User: The target is a DUF982 domain-containing protein from Ensifer, possibly just one domain of it: MAEDRWEREERYGRDLEKAKQPAPWNESVVISLPNADHEVLVGSASEAVAVLRNTWSGSRSGPAYQAALTTCLEAMNGHLPGYMARLAFEEAAREAGVLR

The starting binder is a nanobody: QVQLQESGGGLVQPGGSLRLSCAASGRLSSTYLGSWFRQAPGKEREFVAVAYPAGVGTFYADSVQGRFTVSRDDAKNTVYLQMNSLKPEDTAVYYCAIFDLNEDGTVDTYWGQGTQVTVSA

A model of the two together, with the target as the first chain:
């Protein structure tokens, strides 16, 4: 399938817009953040992004954090499977010591 | 900006092996995701494999688990896909994709032009 580059990039952009979604998970990740009175259930890539950006207590410069944020964002864009976003977020939570 | 060049595709018999390379022209952060996708005629592009940054790991689509190995050589800005035990259903155009997180929390996405892999008797 030999398309020129701009045609491929244009078709790709349409696929991204079509696929923008919360990327829900079949099983939530449960975390315990230091500033919360209760456990937080994270059930989708979009919820994970919100946690990583807004309430995250762990390091934001490490590879597990950044891989989780990237994977979750790309799951919302339809590039990566939602279950990979869950795994990446779980690993970031484990490294930060907040995974339950 | 970063540009990607895939190489290593070709025609191979079932059971054979190929190694794809994806060389990046620019510098990537230490936390980029290096990945491979494929698209067979008449099908949607599908995920194949992703190499996370060092110490995080790799992940594979079920259809290639145990047969394909993704890796990266950060000194050469290159992502690889070692494909063993190839089957006719692996026939596709293979695309390298790199997802690189910016400081502002957005992702820069780079795609290669693709390299054809054909598995036929």
């Amino acid at each position: 399938m030999a398309e020129d580059r701009w045609e491929r990039e244009e078709r790709y952009g349409r696929d991204l817009e079509k696929a923008k979604q919360p990327a829900p998970w079949n099983e939530s990740v449960v975390i315990s953040l230091p500033n919360a009175d209760h456990e937080v259930l994270v059930g989708s890539a979009s919820e994970a992004v919100a946690v990583l950006r807004n309430t995250w207590s762990g390091s934001r410069s490490g590879p597990a954090y950044q891989a989780a944020l990237t994977t979750c964002l790309e799951a919302m864009n339809g590039h990566l499977p939602g279950y990979m976003a869950r795994l990446a977020f779980e690993e970031a939570a484990r490294e930060a010591g907040v995974l339950r | 900006q970063v540009q990607l060049q895939e190489s290593g595709g070709g025609l191979v018999q079932p059971g054979g092996s190929l190694r794809l390379s994806c060389a990046a022209s620019g510098r990537l952060s230490s936390t980029y995701l290096g990945s491979w996708f494929r698209q067979a005629p008449g099908k949607e592009r599908e995920f194949v494999a992703v190499a996370y940054p060092a110490g995080v790991g790799t992940f594979y689509a079920d259809s290639v688990q145990g047969r394909f190995t993704v890796s990266r050589d950060d000194a050469k800005n290159t992502v690889y896909l070692q494909m063993n035990s190839l089957k006719p259903e692996d026939t596709a155009v293979y695309y390298c994709a790199i997802f690189d997180l910016n400081e502002d929390g957005t992702v820069d996405t780079y795609w290669g032009q693709g390299t054809q892999v054909t598995v036929s008797a």

Where does it sit?

Advisor: It covers the target's helical stretch from P63 to E74, the loop carrying H79, L80 and P81, and helical residues R53, M84 and L87. All three CDRs and some framework residues take part. Numbering is sequential along each chain. Every structure and binding effect here is computed, with nothing measured. Each step makes substitutions in the parent sequence, meaning the best nanobody so far.

User: Would you expect F99L to destabilise the complex?

Advisor: Yes, it is likely destabilised by a lot. In CDR3, F99 rests against the target's E74, H79 and L80. With leucine, no reliable pose emerges. Leucine keeps the hydrophobicity, so the ring's breadth or flatness probably matters.

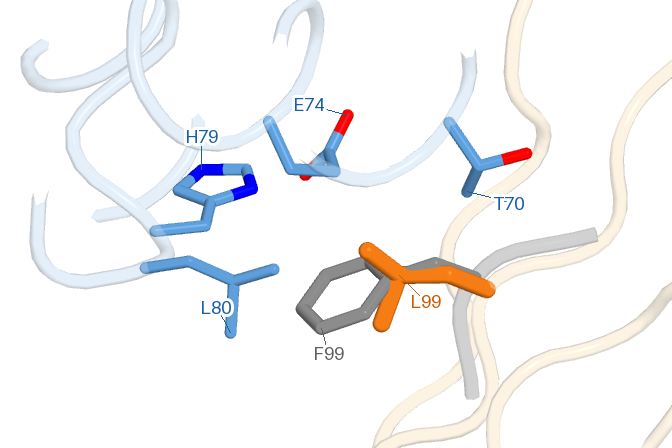
F99L near target E74, H79 and L80, with the old side chain gray, the new one orange and target residues blue. Throughout, dashed lines are the polar contacts of just the one model drawn; only those that persist from model to model count as bonds in the text.

User: Would T31E/L33S/F59M/T109V hurt how the binder sticks?

Advisor: Yes, it's predicted to hurt badly, leaving the pose uncertain. In CDR1, T31 hydrogen-bonds to target Q66, and L33 covers target A67, T70 and T71. CDR2's F59 lies on target M84 and L87, while CDR3's T109 only grazes the target. Serine would remove much nonpolar surface, but no substitution can be blamed alone.

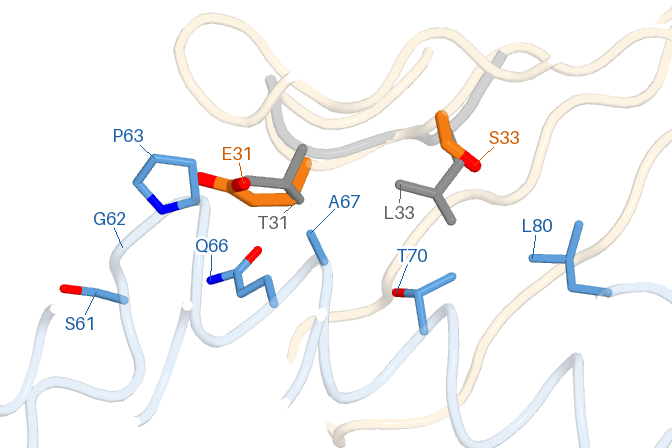
T31E and L33S overlaid on the parent pose, near target P63, Q66, A67 and T70.

User: True or false: Y52D/F59A/F99D/T109S would favor binding.

Advisor: False; it is predicted to disfavor binding strongly, with no dependable pose. Three interface rings go at once, including CDR2's Y52, which touches target A67 and hydrogen-bonds to target T71. D99 might also be repelled by the target's E74.

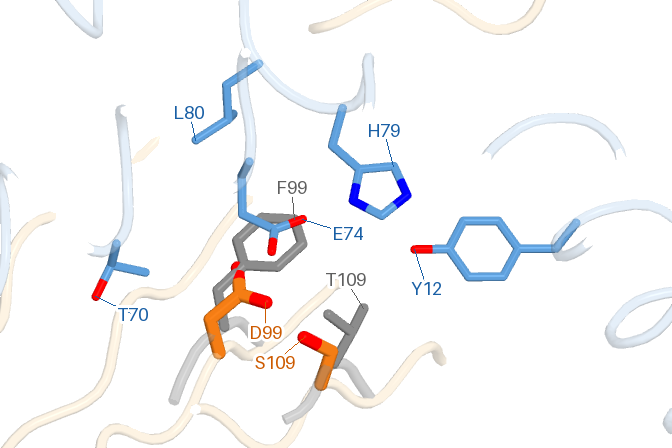
F99D and T109S overlaid on the parent pose, near target E74, H79 and L80.

User: Should F99I destabilise the complex?

Advisor: Yes, the predicted loss is large, and the binder cannot be placed confidently. Like leucine, isoleucine apparently cannot replace the ring against target E74, H79 and L80.

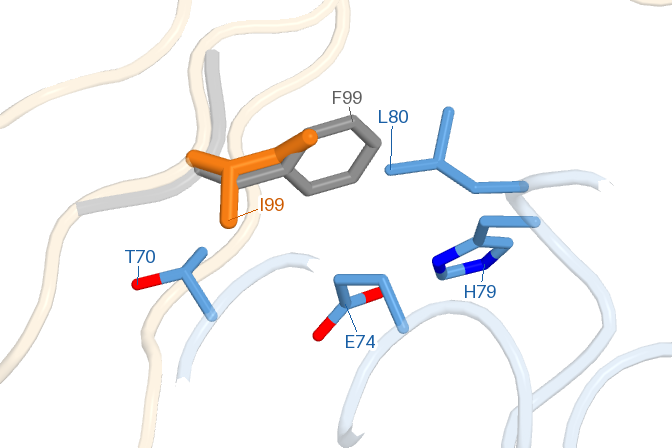
F99I overlaid on the parent pose, near target E74, H79 and L80.

User: Would F59M alone hurt binding?

Advisor: Yes, it's predicted to hurt. Methionine still reaches target M84 and L87, though framework W111 loses its contact with target H79. A flexible chain may cover this nonpolar patch less well than a rigid ring.

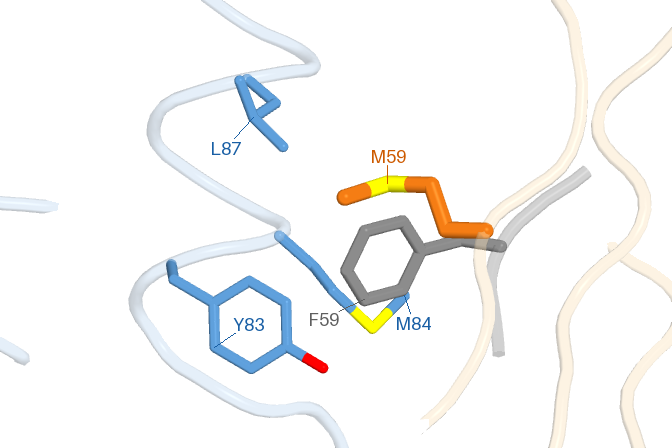
F59M beside target Y83, M84 and L87.

User: True or false: Y52W/A54N/V56T/L101Q would favor binding.

Advisor: False; predicted binding is weaker. W52 keeps the hydrogen bond to target T71 and shifts its packing from A67 to M84, L87 and A88. In CDR2, N54 picks up target P63 as T56 lets it go. CDR3's Q101 stays on target L69 and hydrogen-bonds to Q66 and T70, but the binder's T31 loses its own bond to Q66. The new polar contacts bring no net gain, and the culprit is unclear.

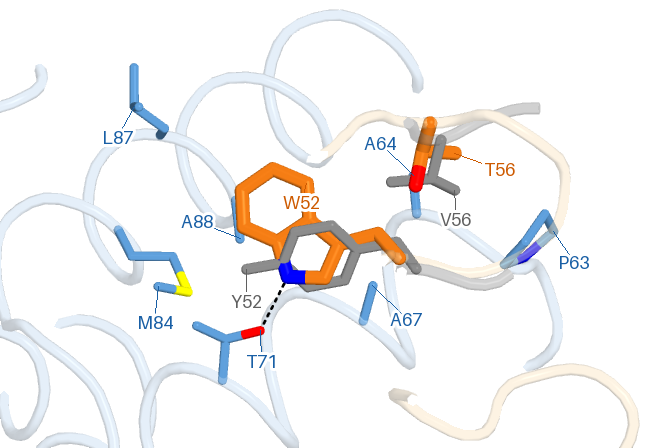
Y52W and V56T near target P63, T71, M84 and L87.

User: Do you expect T31S to destabilise the complex?

Advisor: No, stability likely stays about the same. Serine still touches target Q66 but loses the hydrogen bond and the contact with P63, while the binder's T109 settles against target H79. Threonine seems dispensable, but with no gain the parent sequence keeps it.

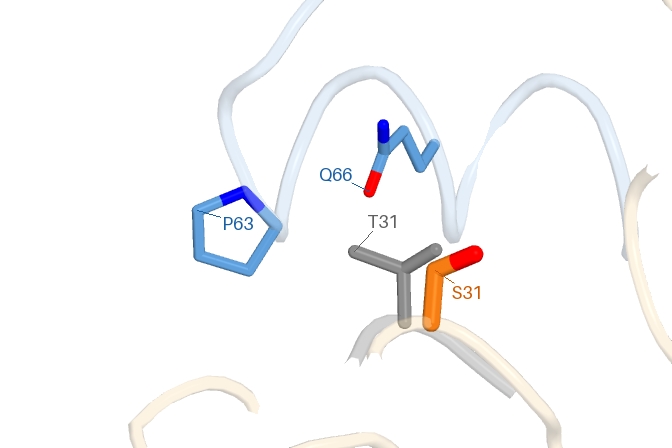
T31S beside target P63 and Q66.

User: Would Y52L hurt how the binder sticks?

Advisor: No, it's predicted to help. Leucine gives up the hydrogen bond to target T71 and only brushes A67, T71 and A88. The binder's P53 now meets target A67, while its W111 leaves target H79. These contacts don't readily explain the gain, though tyrosine's hydroxyl appears unnecessary. Y52L enters the parent sequence.

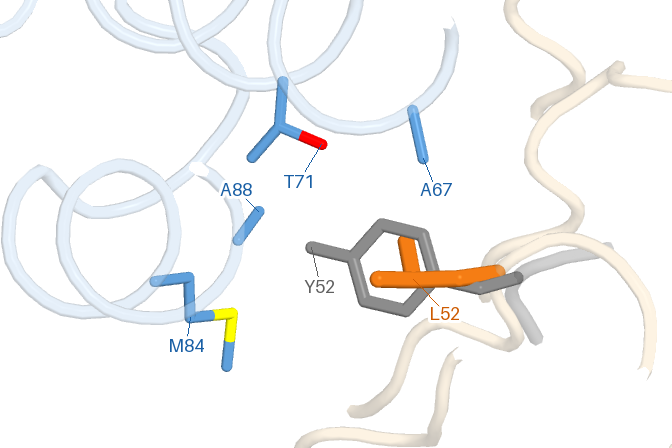
Y52L near target A67, T71 and A88.

User: True or false: V56L would favor binding.

Advisor: True, according to the prediction. In the current parent sequence, V56 touches target P63 and A64, and leucine keeps both. The binder's A54 gains target P63, and its W111 returns to target H79. A slightly longer aliphatic chain plausibly fits these small nonpolar residues more snugly. V56L is kept.

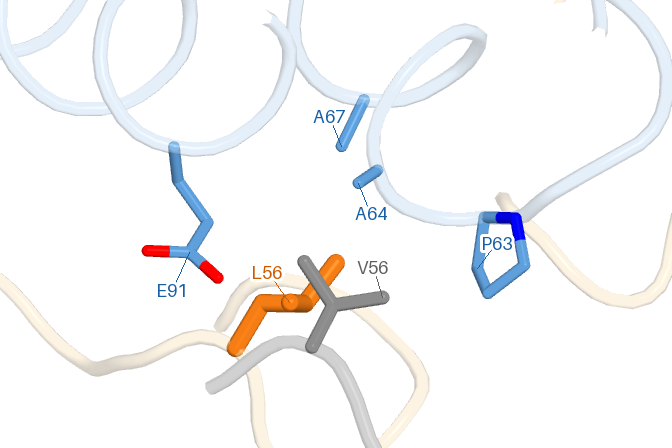
V56L beside target P63 and A64.

User: Would you expect F59L to destabilise the complex?

Advisor: Yes, it is likely destabilised a great deal. Leucine holds target M84 but no longer reaches L87, and the binder's L33 loses target A67. Together with methionine's result, this suggests the patch needs both the reach and the shape of phenylalanine.

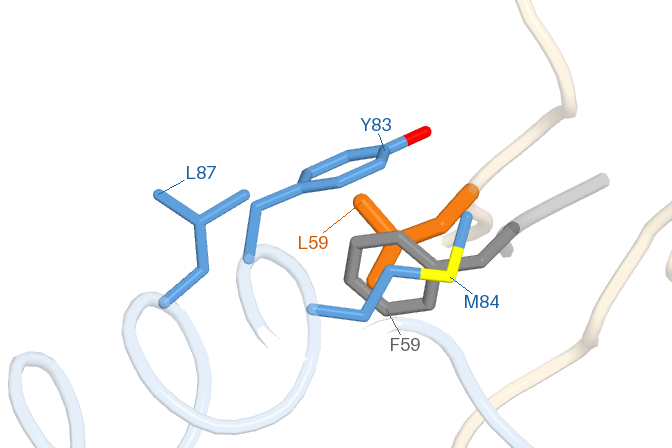
F59L beside target Y83, M84 and L87.

User: Would L33F/P53L/F99I/L101N hurt binding?

Advisor: Yes, it's predicted to hurt severely, and no trustworthy pose remains. L33 and P53 normally meet target A67, and L101 lies on target Q66 and L69. F99I already has this effect alone, so little can be learned about the other three.

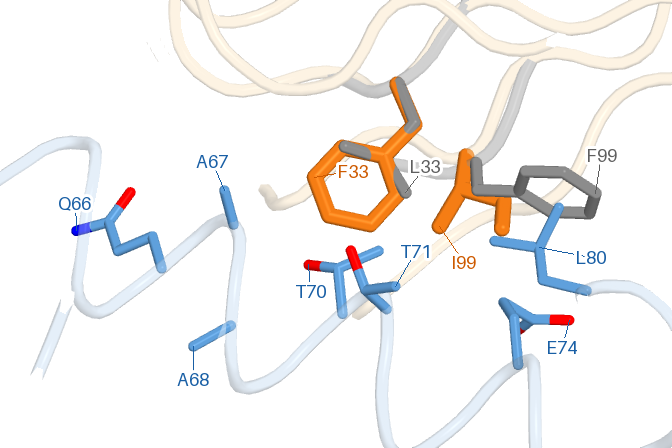
L33F and F99I overlaid on the parent pose, near target A67, T70, E74 and L80.

User: True or false: L56F would favor binding.

Advisor: False; computed binding is far weaker. The ring keeps target P63 and A64 and extends to E91, but the binder's A54 loses target P63 and its L33 loses target A67. Leucine may already fill the space, so that a ring nudges the neighboring contacts apart.

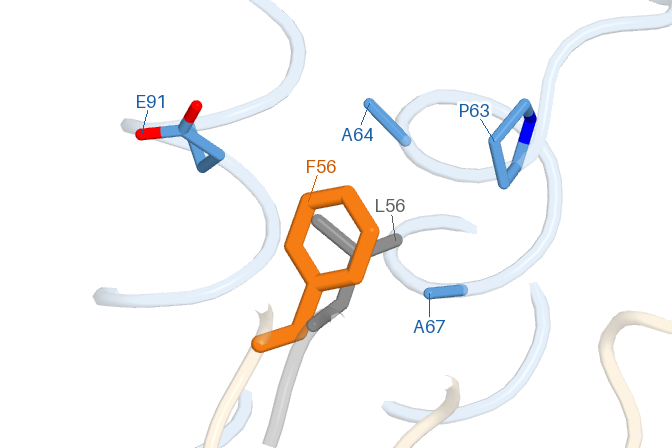
L56F near target P63, A64 and E91.

User: Should L33Y destabilise the complex?

Advisor: Yes, the predicted penalty is large. Tyrosine keeps target T70 and T71, reaches L80, and hydrogen-bonds to T71 and the A67 backbone. However, the binder's T31 loses target P63 and its bond to Q66, and its P53 loses target A67. The bulkier residue probably disturbs the fit along the helix by more than its hydrogen bonds repay.

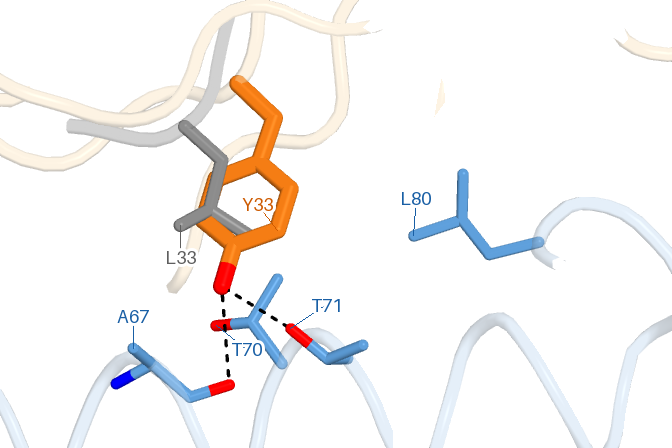
L33Y near target A67, T70, T71 and L80.

User: Would A54P/D100T/G105L/T109D hurt how the binder sticks?

Advisor: No, it should help, by the prediction. In CDR3, L105 keeps glycine's backbone hydrogen bond to target R53 and adds side-chain packing on R53 and L69. Neither P54 nor T100 touches the target steadily, D109 sits near the like-charged target E74, and the binder's V107 loses E74. The added packing is the most plausible benefit, but it isn't isolated. All four join the parent sequence.

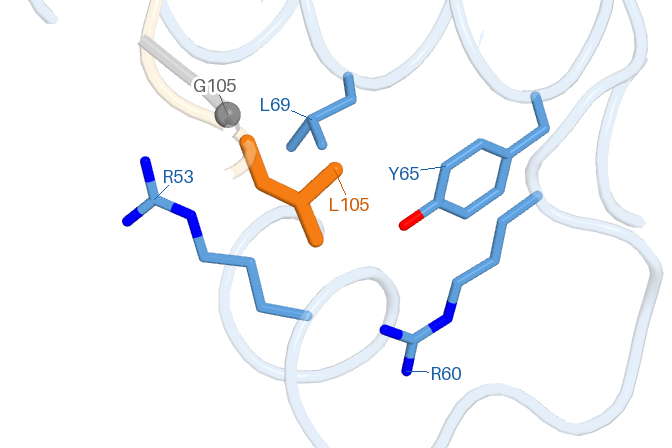
G105L near target R53, R60, Y65 and L69.

User: True or false: L105I would favor binding.

Advisor: False; it is expected to disfavor binding. Isoleucine makes the same contacts with target R53 and L69. Elsewhere, the binder's V107 regains target E74 and its L33 loses target A67. The local contacts don't explain the drop, though branching next to the backbone may suit this loop less well.

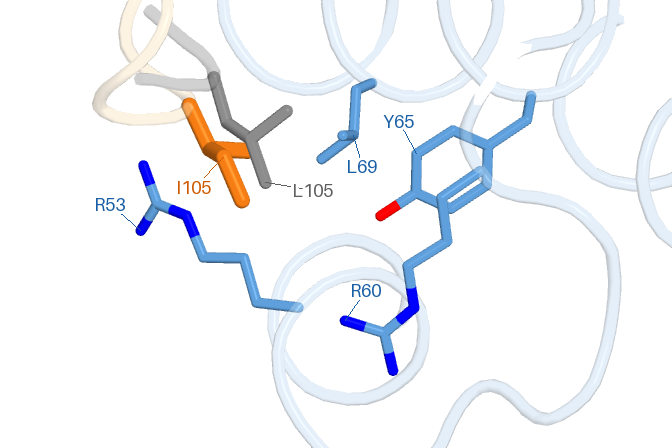
L105I near target R53, R60, Y65 and L69.

User: Would you expect F59N/L101Y/L105T/V107W to destabilise the complex?

Advisor: Yes, likely by a wide margin, with no credible pose. Polar residues replace two hydrophobic anchors, while large rings replace L101, on target Q66 and L69, and V107, on target T70 and L73. Lost packing and crowding could both contribute.

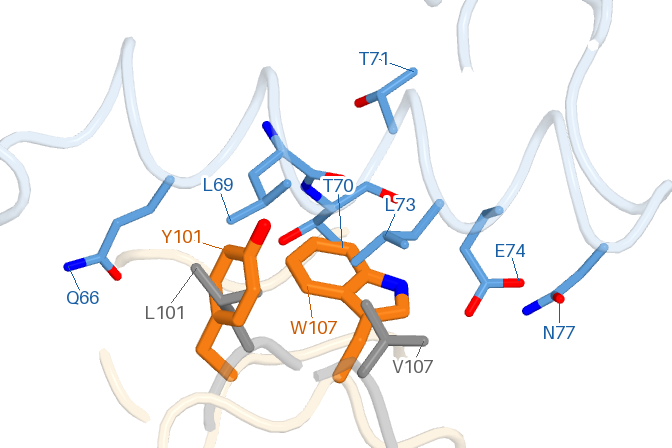
V107W and L101Y overlaid on the parent pose, near target Q66, L69, T70 and L73.

User: Would L33I/F59I/L101A/L105R hurt binding?

Advisor: Yes, it's predicted to hurt greatly, and the pose is unresolved. The ring over target M84 and L87 goes, alanine offers little to target Q66 and L69, and arginine brings positive charge toward target R53. Their separate effects are unknown.

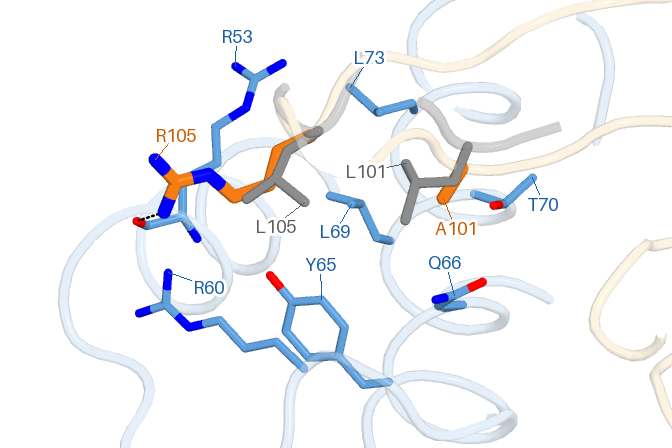
L105R and L101A near target R53, R60, Q66 and L69.

User: True or false: L52F would favor binding.

Advisor: False; predicted binding is about unchanged. Phenylalanine keeps leucine's contact with target A67 and adds T71. Framework F47 gains target M84, while the binder's L56 loses target A64. The position seems to accept either nonpolar shape, and the parent sequence retains leucine.

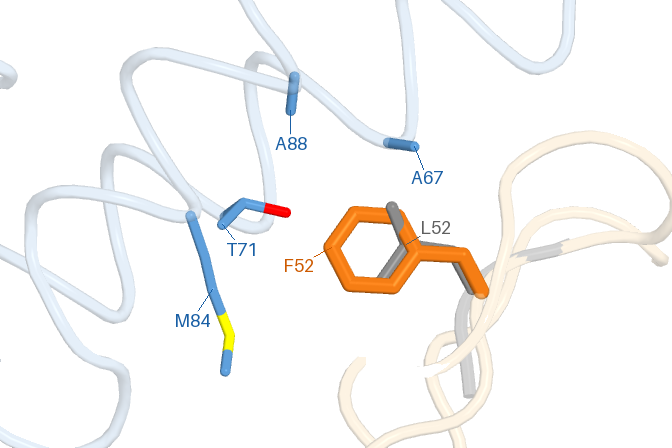
L52F near target A67, T71, M84 and A88.

User: Which design comes out best overall?

Advisor: The one carrying Y52L/A54P/V56L/D100T/G105L/T109D, predicted to bind far better than the start, with a confidently modelled interface: QVQLQESGGGLVQPGGSLRLSCAASGRLSSTYLGSWFRQAPGKEREFVAVALPPGLGTFYADSVQGRFTVSRDDAKNTVYLQMNSLKPEDTAVYYCAIFTLNEDLTVDDYWGQGTQVTVSA

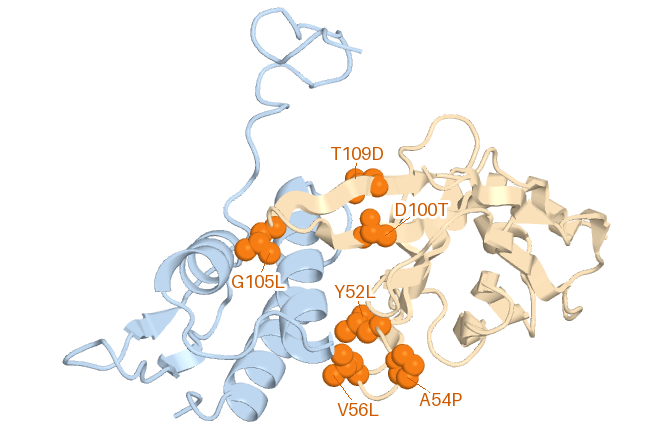
The final complex, with the target pale blue, the binder pale orange and side chains that differ from the start as orange spheres.

User: What does this target want from a binder?

Advisor: The predictions favor closely fitted, mostly nonpolar side chains. They prefer phenylalanine at binder position 99, against target E74, H79 and L80, and at 59, across target M84 and L87. They favor leucine at 33, on target A67, T70 and T71, at 56, on target P63 and A64, and at 105, on target R53 and L69.

Binder position 52 takes leucine or phenylalanine, and 31 takes threonine or serine. The binder's L101 and V107 line the target helix, while its framework F37, F47 and W111 cover the target's H79 to P81 loop, though none of these is varied alone.

The predictions argue against aliphatic replacements at binder positions 59 and 99, bulky rings at 33 and 56, isoleucine at 105, and adding hydrogen bonds at the expense of the surrounding fit.